# Side-chain swaps in a minibinder against Massilia glutaredoxin

A loop tyrosine, just ahead of a cysteine-X-X-cysteine motif, marks the site studied here on glutaredoxin from Massilia. The binder is a helical protein of 91 residues.

Target sequence: MRPVPAAPPASFTLYARGYCHLCDDMLAALQALETPSQPFAITVVDVDADPALGARFDELVPVLYGALDQPELCHYFLDRVAVLAYLEGQARNPVGRPEIR

Starting binder sequence: DAAKRFDERIGRAAIALVAAELRRQGRGMPIRSGRDARRAFALVSPETFARLVAAGGFSDAEAREMLKQYRHNVRQFRIREERTGLRRRRQ

Here is the predicted structure of the unmutated complex.
């Protein structure tokens, strides 16, 4: 019964930690935007598992990225406009998502 | 799920330290929610909290985690309070 991704879904990276209420809130708000017609993947990265990530993100979590080579979409609180704009851009890419595997 | 249980135990121990310290200062408050607990953390200075942890007999790993959670929760409480204050302003 578990869905198995077979197509290149849009991808998010959420930098977070385990005792972080704002992180939980952001993840839940992001998950609530998923629809059957716009599935996406969320990778949650524990900033405390890597000293370099801790140094970079300690006071900033949660930080949400779409494309990792682009600026963050938002931090602390979900920016619905930025997230939906990112998803819209992903759906319109004419070359698709060839890195899906 | 051992890491989640460890974090929860550390959080409860930290709340107990802060609550007891506020009572010693004559500033006791009821703690009925996570928001009350985070507000209580914000009323105890970082220096005082560090002293409470040092006196509490925690391992080095536990003490480091308590101090990390304290700093994080005070900061996030202030971030959330600042956002709530902005929403309530009549501009």
């Amino acid at each position: 019964m578990r869905p198995v991704p077979a197509a290149p879904p849009a991808s998010f990276t959420l930098y977070a930690r385990g005792y972080c209420h704002l992180c939980d809130d952001m993840l839940a708000a992001l998950q609530a935007l998923e629809t059957p017609s716009q599935p996406f993947a969320i990778t949650v990265v524990d900033v405390d598992a890597d000293p370099a990530l801790g140094a970079r993100f300690d006071e900033l979590v949660p930080v949400l990225y779409g494309a990792l080579d682009q600026p963050e979409l938002c931090h602390y609180f979900l920016d619905r406009v930025a997230v939906l704009a990112y998803l819209e851009g992903q759906a319109r890419n004419p070359v698709g998502r060839p890195e899906i595997r | 799920d051992a890491a989640k249980r460890f974090d929860e135990r550390i959080g409860r121990a930290a709340i107990a330290l802060v609550a007891a310290e506020l009572r010693r200062q004559g500033r006791g408050m009821p703690i009925r929610s996570g928001r009350d607990a985070r507000r209580a953390f914000a009323l105890v200075s970082p220096e005082t909290f560090a002293r409470l942890v040092a006196a509490g007999g925690f391992s080095d790993a536990e003490a480091r985690e308590m101090l990390k959670q304290y700093r994080h929760n005070v900061r996030q409480f202030r971030i959330r309070e600042e956002r709530t204050g902005l929403r309530r302003r009549r501009q």

That tyrosine, Y19, shares the target surface with H21, the hydrophobic L22, Y76 and F77, the basic R17 and several acidic residues. All structures and binding outcomes here come from computation, and none has been measured. Each design makes one binder swap in the working design, the best so far, and is compared with it.

## 1. N73->A

N73->A is expected to hurt binding severely. The asparagine, in binder helix 4, only grazes target Y19 and H21, yet with alanine the binder has no reliable placement. Such light contacts do not explain so large a loss.

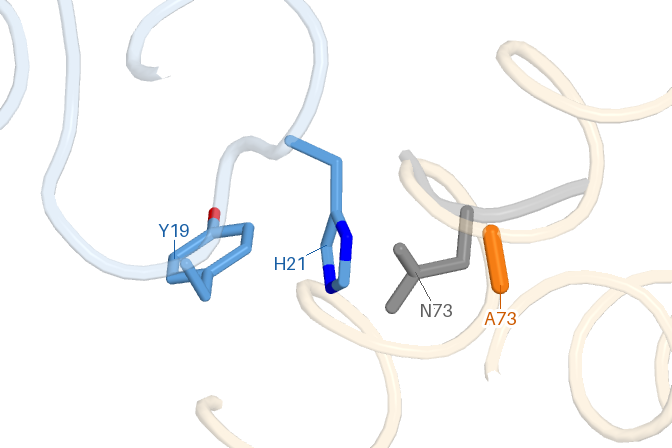
N73->A overlaid on the earlier pose, with the old side chain gray, the new one orange, and target Y19 and H21 blue. The close-ups each come from a single predicted structure, whose polar contacts are dashed; the discussion ignores those that don't recur across predictions.

## 2. K68->M

A large loss in binding is predicted for K68->M. The helix 4 lysine forms a salt bridge with target D48, whereas the variant cannot be placed with confidence. Methionine has similar reach but is neutral, which suggests that the charge matters.

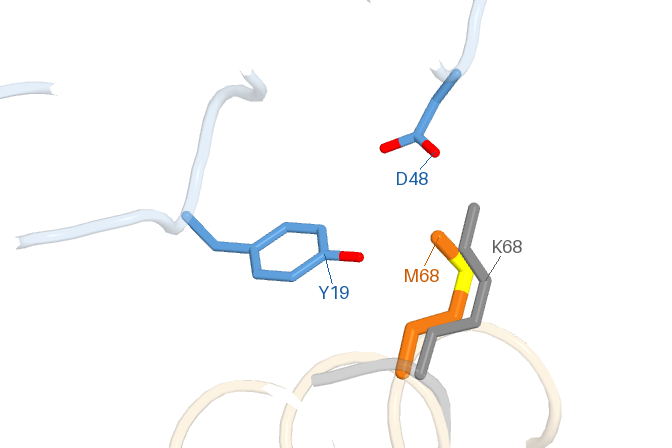
K68->M overlaid on the earlier pose, with target Y19 and D48.

## 3. R80->W

R80->W is expected to leave binding about the same and is not kept. This helix 4 position gives up a salt bridge with target D25 and rests a ring against target L22. The hydrophobic contact may roughly repay the lost ion pair.

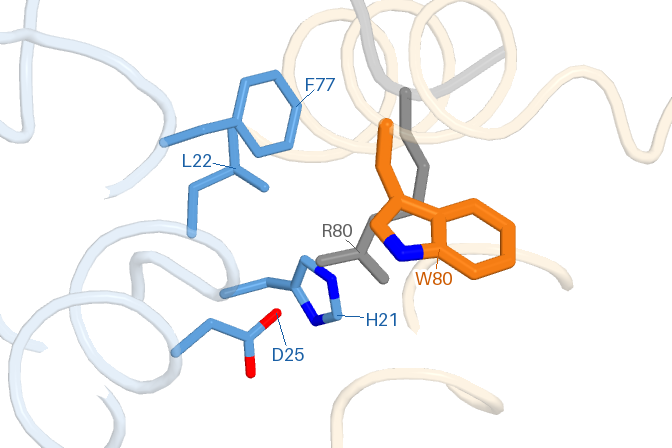
R80->W with target H21, L22, D25 and F77.

## 4. Q69->M

The swap Q69->M is expected to hurt badly. In helix 4, glutamine lies against target Y19; with methionine, no dependable complex emerges. The amide's shape or polarity may suit that spot better than a flexible nonpolar chain.

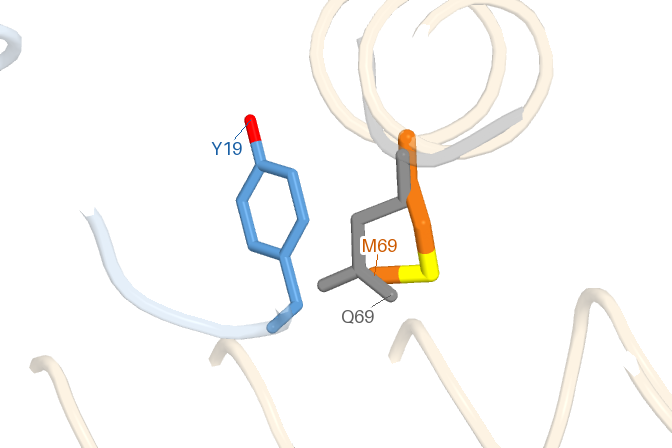
Q69->M beside target Y19.

## 5. R71->Y

With R71->Y, predicted binding falls sharply. The helix 4 arginine has no persistent partner on the target, but tyrosine leaves the binder's placement uncertain. The contacts offer no explanation.

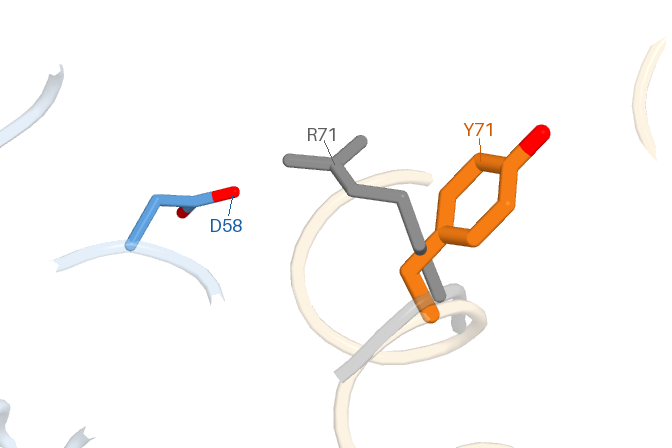
R71->Y overlaid on the earlier pose, with target D58.

## 6. R83->L

R83->L is expected to hurt greatly. Arginine, late in helix 4, leans on target F77, and the leucine variant finds no convincing fit. Although hydrophobic, leucine may lack the reach or the flat charged group that suits this aromatic ring.

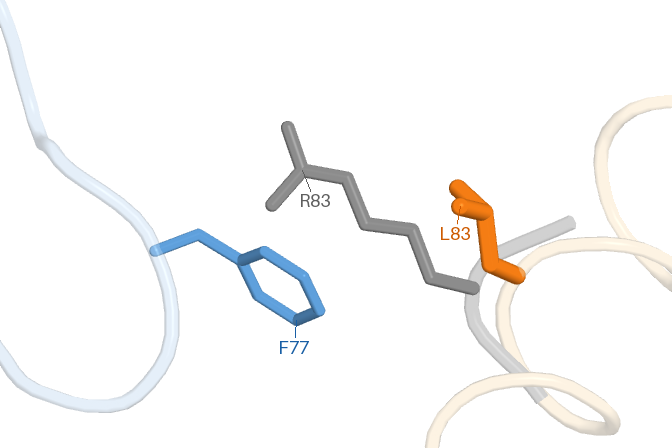
R83->L overlaid on the earlier pose, with target F77.

## 7. I79->A

Binding is expected to suffer heavily from I79->A. The helix 4 isoleucine nestles against target Y76 and F77, while alanine yields no trustworthy bound arrangement. A lone methyl group probably covers too little of this aromatic patch. The starting sequence remains the working design.

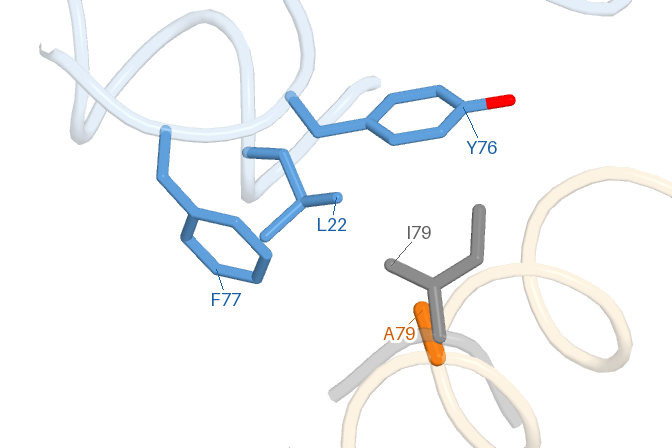
I79->A overlaid on the earlier pose, with target L22, Y76 and F77.

## 8. R38->A

R38->A is expected to help, and it enters the working design. Arginine in helix 2 presses against target H21 and hydrogen-bonds to it, whereas alanine hardly reaches it. Meanwhile, binder R35 gains a salt bridge with target D25. Removing a bulky side chain may let the helix settle more favorably, even at the price of a hydrogen bond.

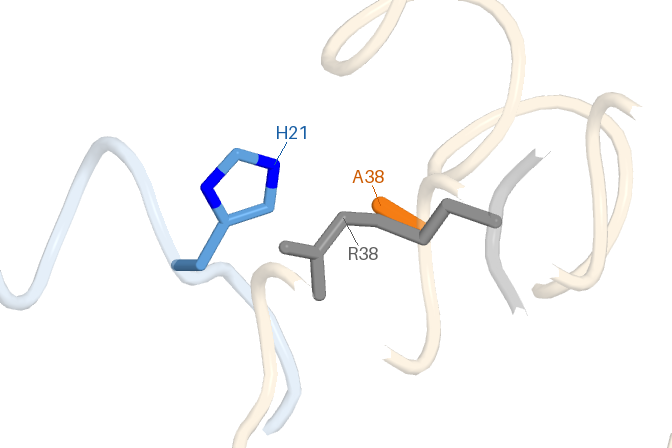
R38->A beside target H21.

## 9. Q69->H

The prediction for Q69->H is a steep drop in binding. Histidine touches target Y19 as glutamine does, but binder H72 loses its contact with that tyrosine. The rigid ring may disturb the packing of its neighbor one helical turn away.

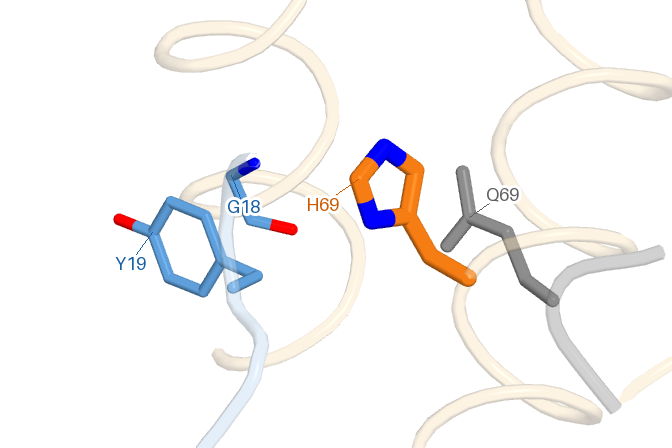
Q69->H with target G18 and Y19.

## 10. Q76->N

Q76->N is expected to hurt. The helix 4 glutamine contacts target H21 and L22 and hydrogen-bonds to the backbone of target L22 and V61. Asparagine keeps only the L22 packing, probably because it is one methylene too short for those bonds.

Elsewhere, binder Q69 and H72 lose target Y19, and binder R80 loses a hydrogen bond to target H21. Binder F6 picks up target A16, R17 and G18, suggesting a shifted fit.

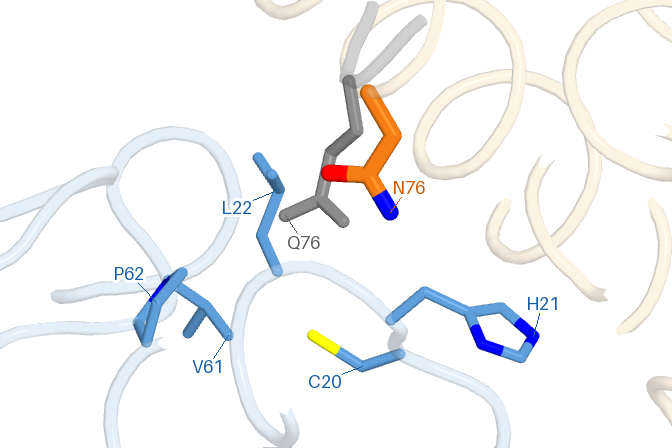
Q76->N with target C20, H21, L22, V61 and P62.

## 11. E65->Y

For E65->Y, the expected harm is large. Both glutamate and tyrosine merely brush target Y19 from helix 4. Binder I15 gains contact with Y19 while binder H72 loses it, so the damage may come indirectly, through repacking around that ring.

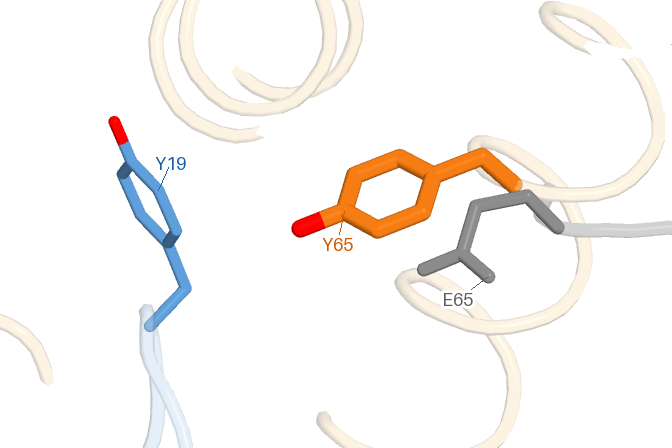
E65->Y beside target Y19.

## 12. R75->G

Swapping R75->G is expected to hurt. Arginine lies along target E59 and forms a salt bridge with it; glycine makes no lasting contact. Binder R71 takes over the bridge, apparently without making up the loss, and binder R80 loses its hydrogen bond to target H21. Glycine may also destabilize helix 4.

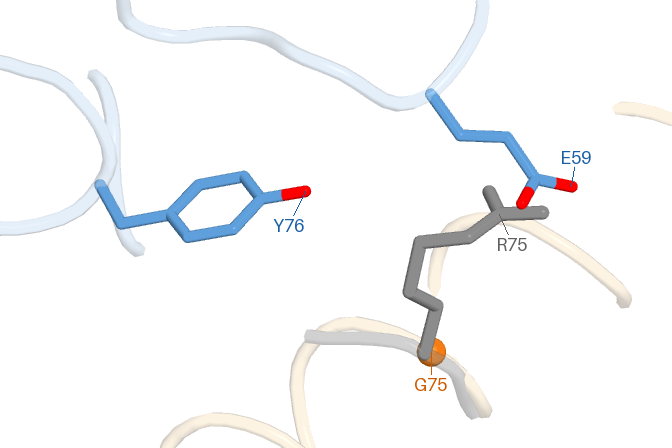
R75->G with target E59 and Y76.

## 13. A38->T

A38->T is expected to hurt severely, so alanine stays. Threonine makes fuller contact with target H21 than alanine does, but binder H72 comes away from target Y19. Like arginine, it may take up too much room here, and its branching near the backbone is also poorly suited to a helix.

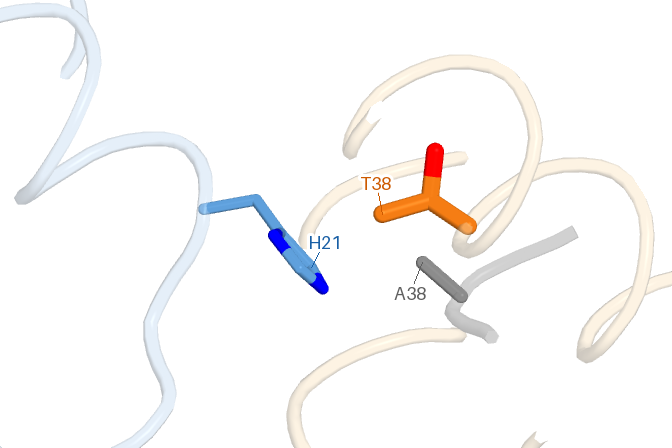
A38->T beside target H21.

## 14. G34->N

The swap G34->N is expected to help and is carried forward. Glycine in helix 2 only skims target H21, whereas asparagine fits against target Y19 and H21 and hydrogen-bonds to target D24. A small amide seems to fill unused space while meeting a polar partner, outweighing the loss of binder R80's hydrogen bond to target H21.

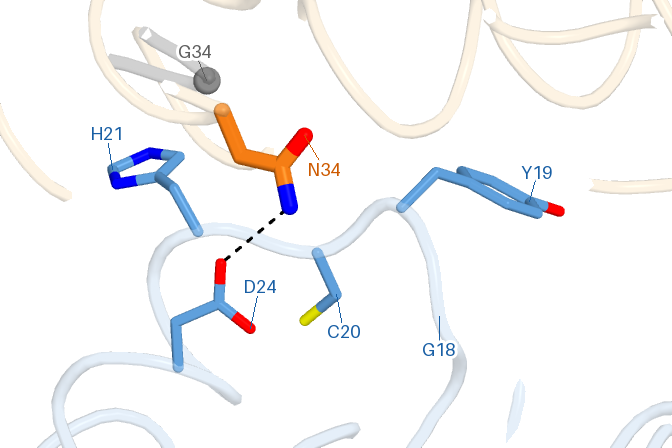
G34->N with target G18, Y19, C20, H21 and D24.

## 15. K68->R

Predicted binding weakens with K68->R, and lysine is retained. Both side chains form a salt bridge with target D48 and sit near the like charge of target R17, so the contacts do not distinguish them. Taken with the methionine result, this suggests that both charge and shape matter.

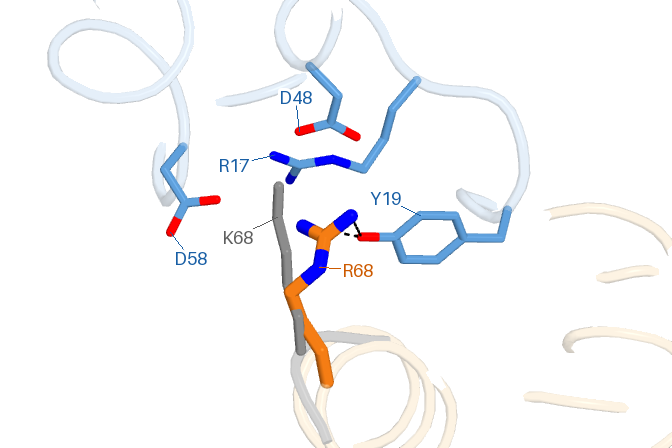
K68->R with target R17, Y19, D48 and D58.

## 16. R80->Y

R80->Y is expected to help and joins the working design. Arginine here contacts target L22 and pairs with target D25; tyrosine instead lies against target H21 and L22. Binder N73 gains a hydrogen bond to the backbone of target Y19, while binder Q76 loses one to that of target H21.

Tyrosine may fit this surface better than the larger tryptophan, which makes no clear difference. However, tryptophan is tested before binder R35 engages target D25, so the background could also matter.

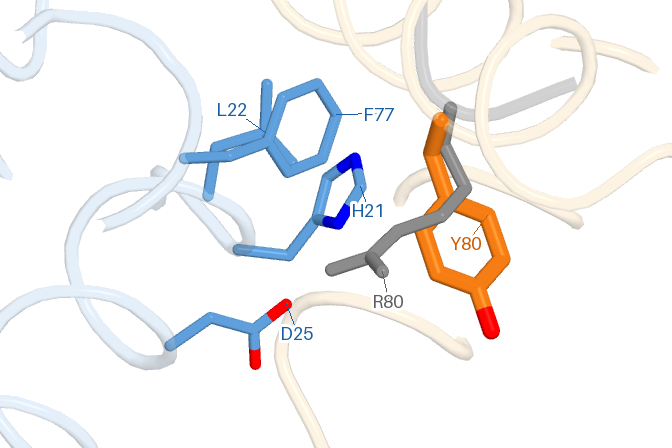
R80->Y with target H21, L22, D25 and F77.

## 17. R35->E

The charge reversal R35->E is expected to hurt and is set aside. This helix 2 position still touches target H21 but loses its salt bridge with target D25, which glutamate probably repels. Binder A38 loses contact with target H21, binder N34 gains target C20, and the hydrogen bond to the target Y19 backbone passes from binder N73 to H72.

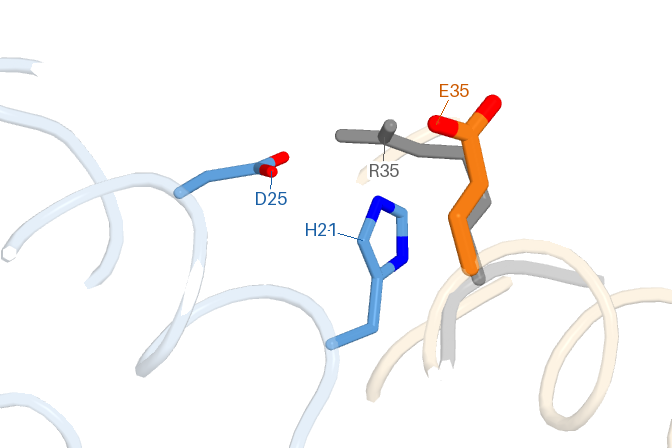
R35->E with target H21 and D25.

## The final design and what the target favors

The best design carries G34->N/R38->A/R80->Y. It is predicted to bind far better than the start, with a confidently modelled interface.

Final binder sequence: DAAKRFDERIGRAAIALVAAELRRQGRGMPIRSNRDAARAFALVSPETFARLVAAGGFSDAEAREMLKQYRHNVRQFRIYEERTGLRRRRQ

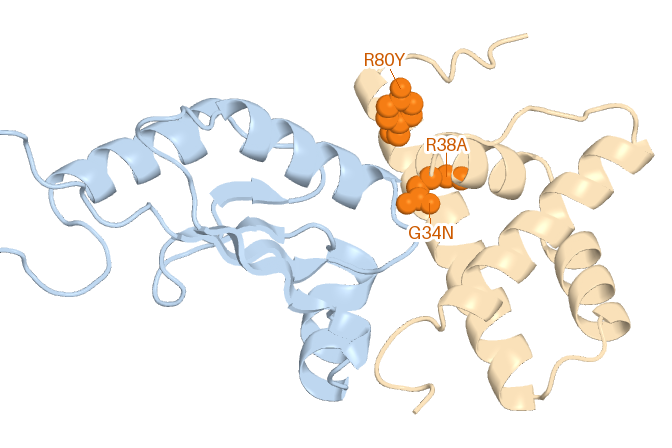
The final complex, with the target pale blue, the binder pale orange and the G34->N/R38->A/R80->Y side chains as orange spheres.

The predictions favor an interface carried mainly by binder helix 4. Against the target's L22, Y76 and F77 patch, they prefer hydrophobic bulk at binder position 79, tyrosine at 80 and a long arginine at 83. Binder Q76 supplies an amide long enough to reach the target backbone. Along the target loop from R17 to C20, binder Q69, H72 and N73 provide packing and hydrogen bonds.

On binder helix 2, the predictions favor a compact amide at 34 and a small alanine at 38, both beside target H21. They also favor positive side chains facing the acids: binder R35, K68 and R75 opposite target D25, D48 and E59, respectively.

They argue against removing or reversing those charges, substituting arginine for binder K68, trimming binder positions 73, 76, 79 or 83, enlarging position 38, placing methionine or histidine at 69, or introducing tyrosine at 65 or 71.